# A helical minibinder against staphylobilin-producing heme oxygenase

The starting design is a 72-residue minibinder that lays its second helix across a bacterial staphylobilin-producing heme oxygenase, with its other helices touching the margins of the site. All structures and binding effects described here are computed; none is measured.

Target sequence: MFIAMNRFKVRHGHEEEFERIWRERDSHLQEVPGFIEFHLLRGPEAEDHTLYASHALWTSREAFEAWTHSEAFRAAHRNAGRNAHVYLEGPRFEGFEVVQRMGPADAGTESA

Starting binder sequence: SEEIREALFRIVEEQEEILARHISVEEFVQLVNNWEYGDEKRLQEMLAKLSPEAREAMERRLRAMRELDELQ

Predicted structure:
């Protein structure tokens, strides 16, 4: 399994606008092969921003990569620069291979 | 027009095929992030580090995406 994370430095005073943009965004991720789940995370506050992160779980790195070459991905990334005022900088992307997964004892068990 | 939009989509797909042979998915997503969110400084810094072929492909892709935005 693979986790795709983006870290957003959201300018102070723009937190509700950021959350609204993401709440109203239609990414079509629910329809993408290999997509498992998505969380938008509100993190700690710093001097000039609030940290947010997107956390997306995928069946594999290859499924994530295939999505990045899809029309669904292109549609989600159109209108470049429209919300630049919300952020201090371009989001930092990080990809992770899941090497350990743990859940409640009565939940399904999956190997990494 | 519909014909112009279709041609722009084909350009984007062609450039992404080239990019897949030259850069990692992490590099690709970071470039798109910098472009989408208006981080021109970091975008140009990353573009300058690419091979000439990858840089040209990315620039063509981003130009075509901007033209698609303008047709919306």
């Amino acid at each position: 399994m693979f986790i795709a994370m983006n870290r957003f430095k959201v300018r102070h005073g723009h937190e509700e606008e950021f959350e609204r943009i993401w709440r109203e965004r239609d990414s079509h991720l629910q329809e993408v092969p290999g997509f498992i789940e998505f969380h938008l995370l509100r993190g700690p506050e710093a001097e000039d921003h609030t940290l947010y992160a997107s956390h997306a779980l995928w069946t594999s790195r290859e499924a994530f990569e295939a999505w990045t070459h899809s029309e669904a991905f292109r549609a989600a990334h159109r209108n470049a620069g429209r919300n630049a005022h919300v952020y201090l900088e371009g989001p930092r992307f990080e990809g992770f291979e899941v090497v350990q997964r743990m859940g409640p004892a009565d939940a399904g068990t999956e190997s990494a | 027009s519909e014909e112009i939009r279709e041609a722009l989509f084909r350009i984007v797909e062609e450039q992404e095929e080239i990019l897949a042979r030259h850069i990692s998915v992490e590099e690709f997503v970071q470039l798109v992030n910098n472009w989408e969110y208006g981080d021109e400084k970091r975008l140009q810094e990353m573009l300058a580090k690419l091979s000439p072929e990858a840089r040209e492909a990315m620039e063509r892709r981003l130009r075509a995406m901007r033209e698609l935005d303008e047709l919306q």

On the binder's second helix, Val25, Phe28, Val29 and Val32 cover a patch that includes target Phe64, Thr68, Phe73 and Phe93. Binder Gln30 hydrogen-bonds to the backbone of target Pro91 and Phe93, while binder Tyr37 rests against target Phe8, Tyr87 and Pro91. At the edges, binder Glu13 and Glu16 pair with target Arg74, and binder Arg42 with target Glu89. All mutations are in the binder.

## The second helix and the target's strand edge

Following Ala7Arg + Phe28Tyr + Asn34Leu, the complex shows impaired predicted binding relative to the starting design. Binder position 7 has no lasting target contact with either side chain, and Leu34 gains packing against target Gly90. Binder Tyr28 keeps target Thr68 and His69 but loses Phe73. Its added hydroxyl may suit this largely nonpolar patch poorly, although the trial does not isolate it.

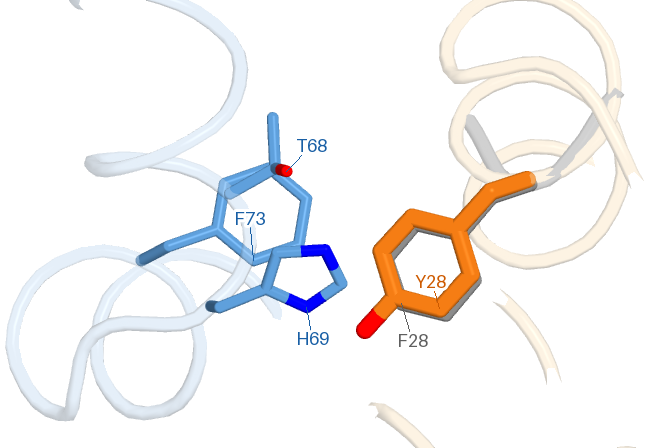
Phe28Tyr beside target Thr68, His69 and Phe73, with the old side chain gray, the new one orange and target residues blue. In every panel, a dashed line is a polar contact in that particular model; a bond that most other predictions lack is treated as absent in the text.

The Phe9Met + Val12Ala + Asn33Leu variant is predicted to bind about as well as the starting design. Binder Met9 still meets target Glu71, while the smaller Ala12 only grazes target Arg74. Binder Leu33 keeps its packing on target Pro91 but cannot form the asparagine's hydrogen bonds to target Asn6 and the Pro91 backbone, which therefore appear dispensable here.

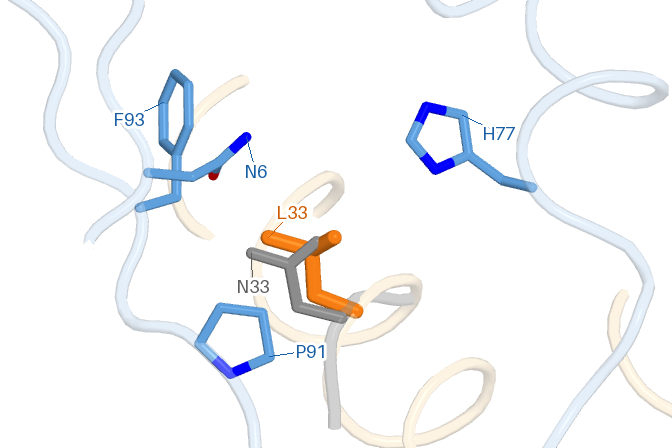
Asn33Leu among target Asn6, His77, Pro91 and Phe93.

With Glu13Asp + Gln30Arg + Asp69Gly, the binder is expected to associate about as readily as before. Binder Asp13 preserves the salt bridge to target Arg74, while Gly69 gives up hydrogen bonds to the backbone of target Asn79 and Ala80. Binder Arg30 loses the bond to target Pro91 but still reaches the Phe93 backbone, suggesting that another long hydrogen-bond donor can replace glutamine.

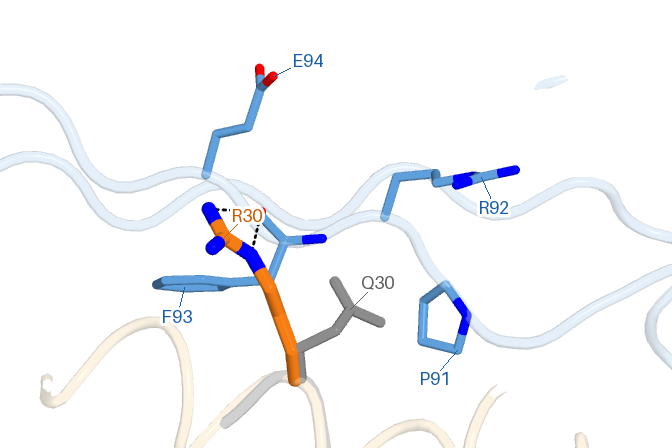
Gln30Arg alongside target Pro91, Arg92, Phe93 and Glu94.

Following Glu26Gln + Asn33Val + Gln72Glu, modelled binding is impaired. Binder Gln26 trades a salt bridge with target Arg61 for a hydrogen bond to the Phe93 backbone, and binder Glu72 gains a salt bridge with target Arg78. Binder Val33 loses the same hydrogen bonds as leucine did, so that loss alone is an unlikely cause. Valine's lower helix propensity may contribute.

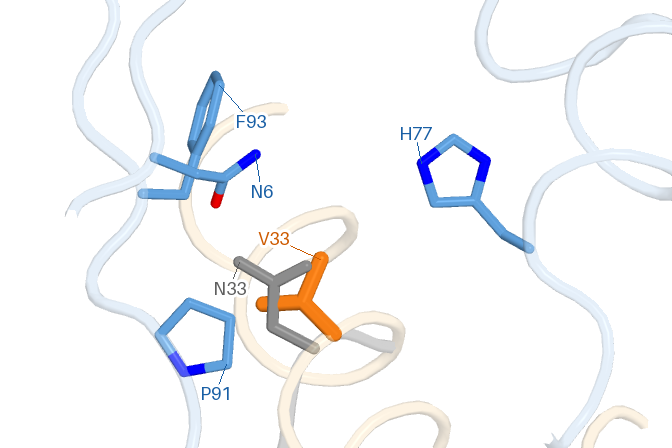
Asn33Val among target Asn6, His77, Pro91 and Phe93.

The Gln30Val + Trp35Met + Asp39His variant is predicted to be a much weaker binder than the starting design. Binder Val30 cannot hydrogen-bond to the target's strand edge through its side chain, and Met35 loses the tryptophan's packing on target Ala80. Binder His39 shifts its hydrogen bonding from the backbone of target Gly90 to that of Tyr87 and Leu88. Any of these changes could contribute.

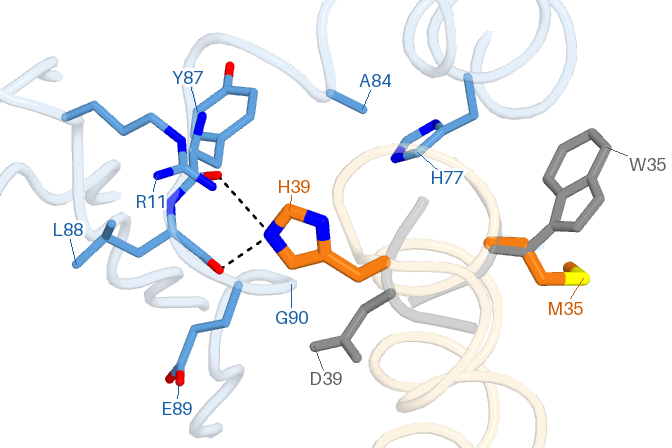
Asp39His and Trp35Met near target His77, Tyr87, Leu88, Glu89 and Gly90.

## The second helix and the target's loops

The Tyr37Gly + Asp69Trp variant is expected to associate about as readily as the starting design. Binder Gly37 gives up the ring's packing on target Phe8, Tyr87 and Pro91, whereas Trp69 spreads over target Arg78, Asn79 and Arg82. The new surface may offset the loss, or the tyrosine may contribute less than its contacts imply.

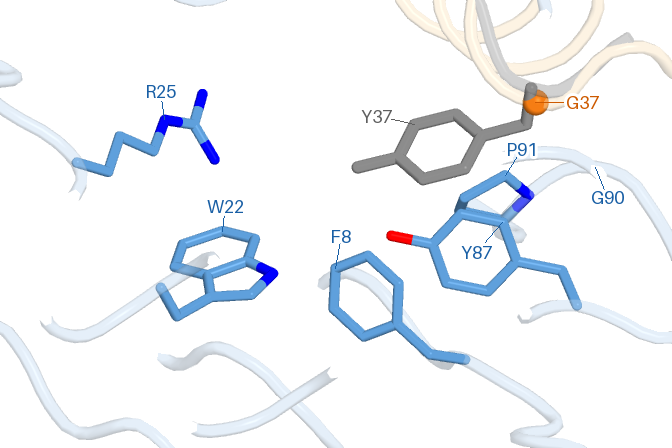
Tyr37Gly facing target Phe8, Trp22, Tyr87 and Pro91.

Following Asn34Leu + Trp35Gly + Glu59Gln, predicted binding is essentially unchanged. Binder Leu34 only brushes target Gly90 and Pro91, position 59 stays out of the interface, and Gly35 loses contact with target Ala80. Since the tryptophan can be removed here, its lost packing is unlikely by itself to explain the large decline in the trial containing Trp35Met.

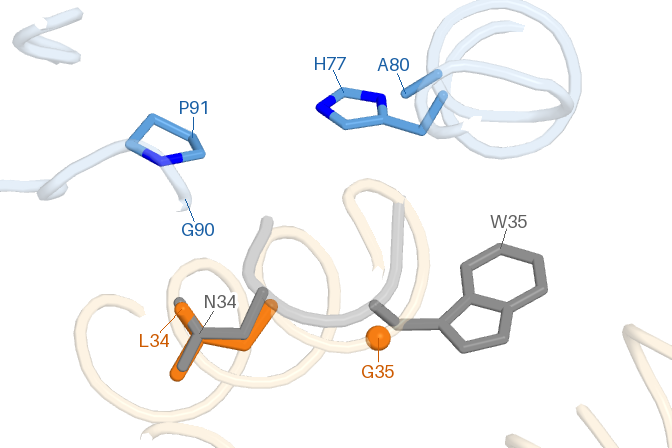
Trp35Gly and Asn34Leu near target His77, Ala80, Gly90 and Pro91.

The Phe28Tyr + Val29Ile + Gln30Ala variant is a far weaker predicted binder than the starting design. Binder Ile29 adds target Thr68 and Phe73 to the valine's contacts, Tyr28 again loses target Phe73, and Ala30 no longer holds the strand edge. As with valine, position 30 cannot satisfy the exposed backbone groups, a plausible cost, though the tyrosine or crowding by isoleucine may share responsibility.

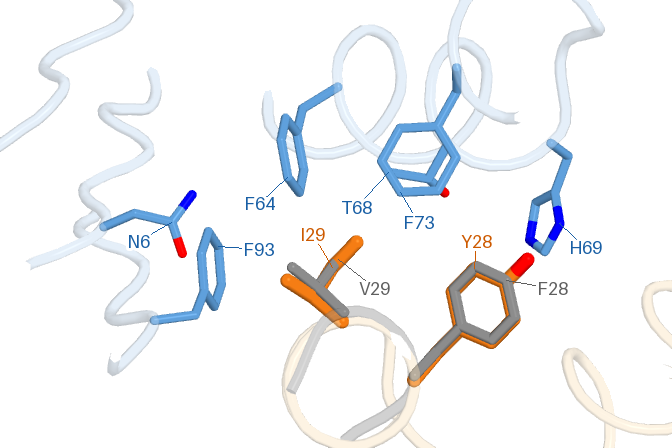
Val29Ile and Phe28Tyr against target Phe64, Thr68, His69, Phe73 and Phe93.

With Ala20Ile + Glu26Asp + Glu36Gln, the modelled complex forms about as readily as the starting one. Binder Ile20 packs against target His69, and Asp26 loses the salt bridge to target Arg61, which thus seems optional. Binder Gln36 keeps the main-chain hydrogen bond with target Gly81 and adds a bond to the Arg78 backbone, so a negative charge appears unnecessary at this position.

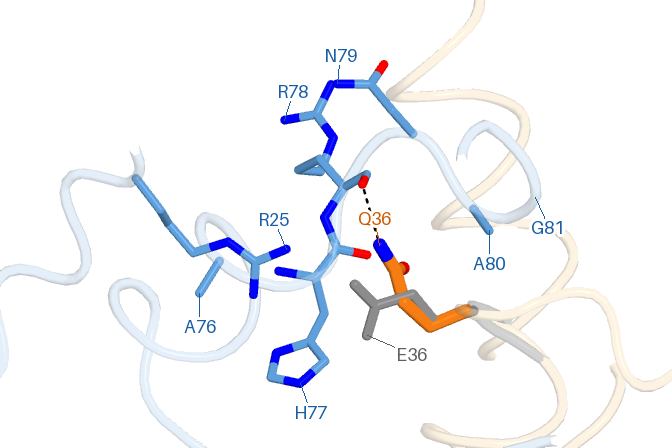
Glu36Gln beside target His77, Arg78, Ala80 and Gly81.

Following Asn34His + Glu36Lys + Tyr37Lys, predicted binding is severely impaired. No reliable bound arrangement emerges, so the new contacts are unknown. In the starting design, binder Glu36 lies against target His77, with target arginines nearby, and binder Tyr37 covers a hydrophobic patch. Lysines could bring repulsion at the former site and an unpaired, partly buried charge at the latter.

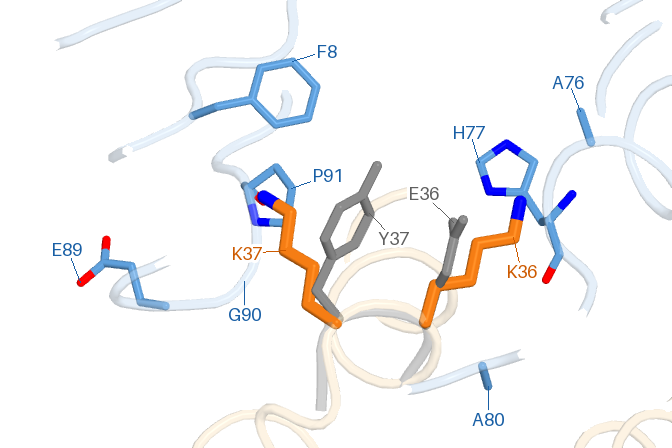
Tyr37Lys and Glu36Lys, laid onto the earlier design's pose, near target Phe8, His77, Ala80 and Pro91.

## The flanking helices and their neighbours

The Phe9Ile + Asn34Leu + Arg61Tyr variant is predicted to be a stronger binder than the starting design. Binder Ile9 has less contact with target Glu71 than phenylalanine did, and binder Tyr61, like the arginine, only skims target Phe73 and Arg74. Binder Leu34 packs on target Gly90, and binder Leu68 gains contact with target Arg78. Leu34 also appeared in weaker and unchanged variants, and the contacts do not clearly explain the gain. All three mutations are carried forward into the best design so far.

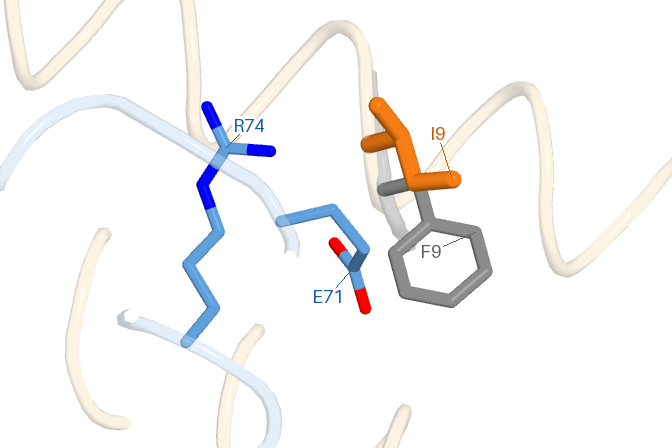
Phe9Ile beside target Glu71 and Arg74.

The Gln30Ala + Tyr37Gln + Leu68Trp variant is expected to associate less readily than the best design so far. Binder Gln37 retains the tyrosine's packing partners, although with a polar amide, and Trp68 moves from target Arg78 to Arg74 and Ala75. Binder Ala30 again forfeits the bonds to the backbone of target Pro91 and Phe93, the recurring feature that makes it a likely contributor.

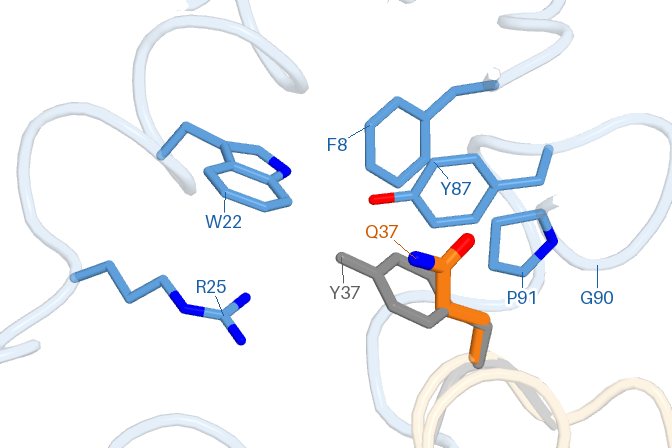
Tyr37Gln facing target Phe8, Trp22, Tyr87 and Pro91.

Following Glu13Asp + Arg42Leu, the complex shows impaired predicted binding. Binder Asp13 forms a salt bridge with target Arg74, which Glu13 scarcely reaches in the best design so far. Binder Leu42 loses both packing and charge pairing with target Glu89. Because Asp13 was tolerated earlier, leucine is the likelier cause, perhaps as a nonpolar group on a charged rim.

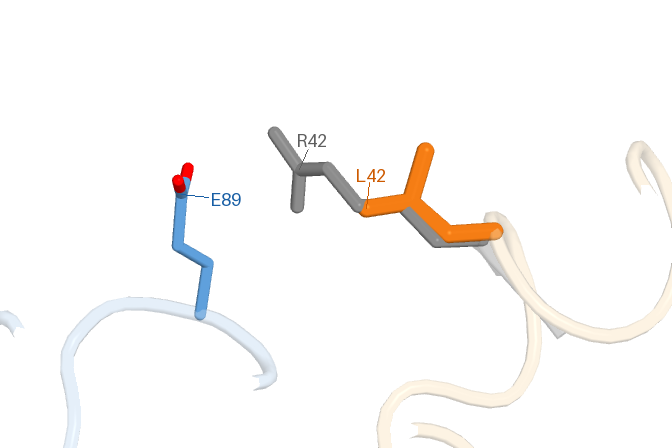
Arg42Leu near target Glu89.

The Arg42Tyr + Arg66Asn variant is about equal to the best design so far in predicted binding. Binder Tyr42 also loses target Glu89 and merely brushes Arg92, while Asn66 lightly touches target Ala80. The Glu89 salt bridge is therefore not indispensable. Tyrosine may suit the rim better than leucine, or a regained salt bridge between binder Glu13 and target Arg74 may help, although the leucine variant had an equivalent pairing.

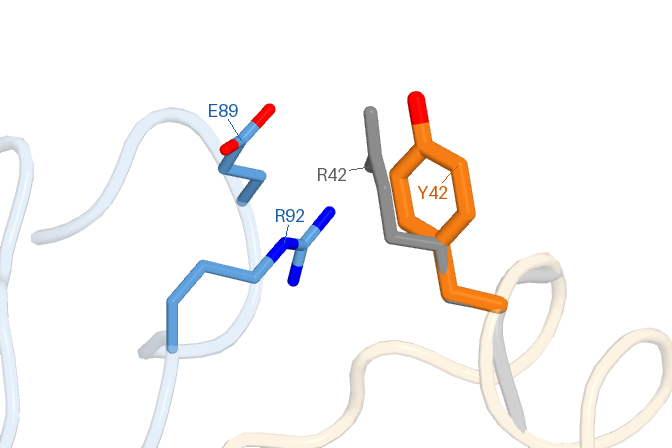
Arg42Tyr near target Glu89 and Arg92.

## The ends of the second helix

With Val25Asn + Glu36Asn, the binder is predicted to associate more readily than the best design so far. Binder Asn25 gives up packing on target Phe64 but hydrogen-bonds to Thr68. Binder Asn36 loses a salt bridge with target Arg25, keeps its contacts with His77 and Gly81, and hydrogen-bonds to the side chain and backbone of Asn79. Short amides seem to match the polar groups at both ends of the helix, though their contributions cannot be separated. Both mutations are carried forward.

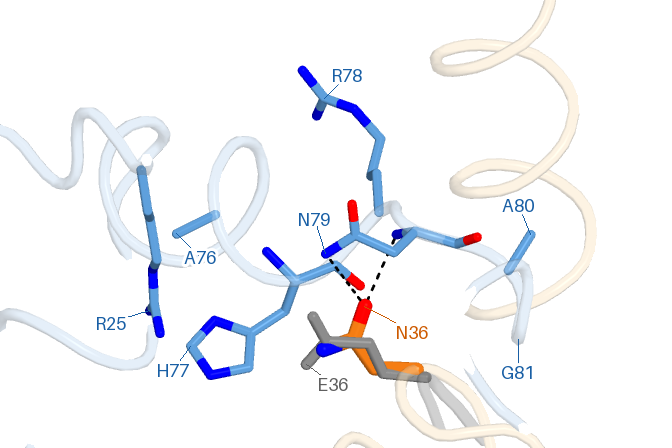
Glu36Asn beside target Arg25, His77, Asn79 and Gly81.

Following Tyr37Arg + Arg42Glu, modelled binding is greatly impaired relative to the best design so far, and the binder cannot be placed reliably. Binder Arg37 would bring charge to the patch of target Phe8, Trp22, Tyr87 and Pro91, while binder Glu42 would face the like-charged target Glu89. Either could be disruptive, and the result resembles that of the variant with lysine at position 37.

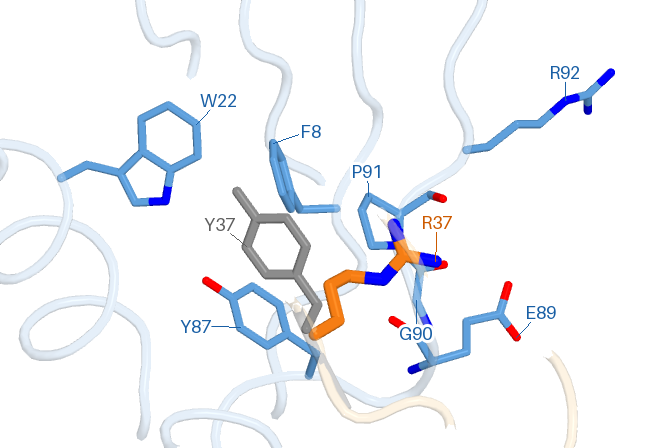
Tyr37Arg, laid onto the earlier design's pose, near target Phe8, Trp22, Tyr87 and Pro91.

## The interface as a whole

The best design overall carries Phe9Ile + Val25Asn + Asn34Leu + Glu36Asn + Arg61Tyr and is predicted to bind far better than the starting design, with a confidently modelled interface.

Final binder sequence: SEEIREALIRIVEEQEEILARHISNEEFVQLVNLWNYGDEKRLQEMLAKLSPEAREAMERYLRAMRELDELQ

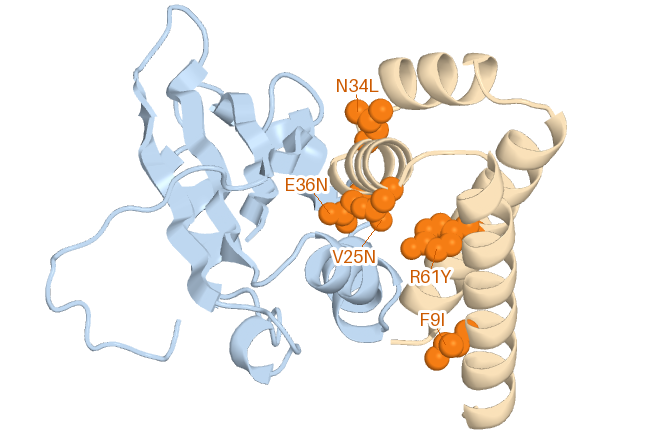
The whole final complex, with the target pale blue, the binder pale orange and side chains that differ from the start as orange spheres.

The predictions favor a binder whose second helix combines a nonpolar centre with well-placed hydrogen bonds, although every trial changed several residues and preferences at single positions remain inferences. Binder Phe28, Val29 and Val32 cover the patch around target Phe64, Thr68, Phe73 and Phe93. Position 30 appears to need a long donor, glutamine or arginine, for the target's strand backbone. Asparagines at binder positions 25 and 36 are favored as a pair, meeting target Thr68 and Asn79.

Binder Tyr37 suits the aromatic patch around target Phe8 and Tyr87, although glycine is tolerated alongside Trp69. Binder Asp39 holds the backbone of target Gly90, and position 42 accepts arginine or tyrosine. Leu34 with Ile9 and Tyr61 is favored as a set, while binder Trp35 and Asp69 appear replaceable.

The features to avoid, on these predictions, are small nonpolar residues at binder position 30, tyrosine at 28, positive charge at 36 or 37, and leucine or glutamate at 42, opposite target Glu89.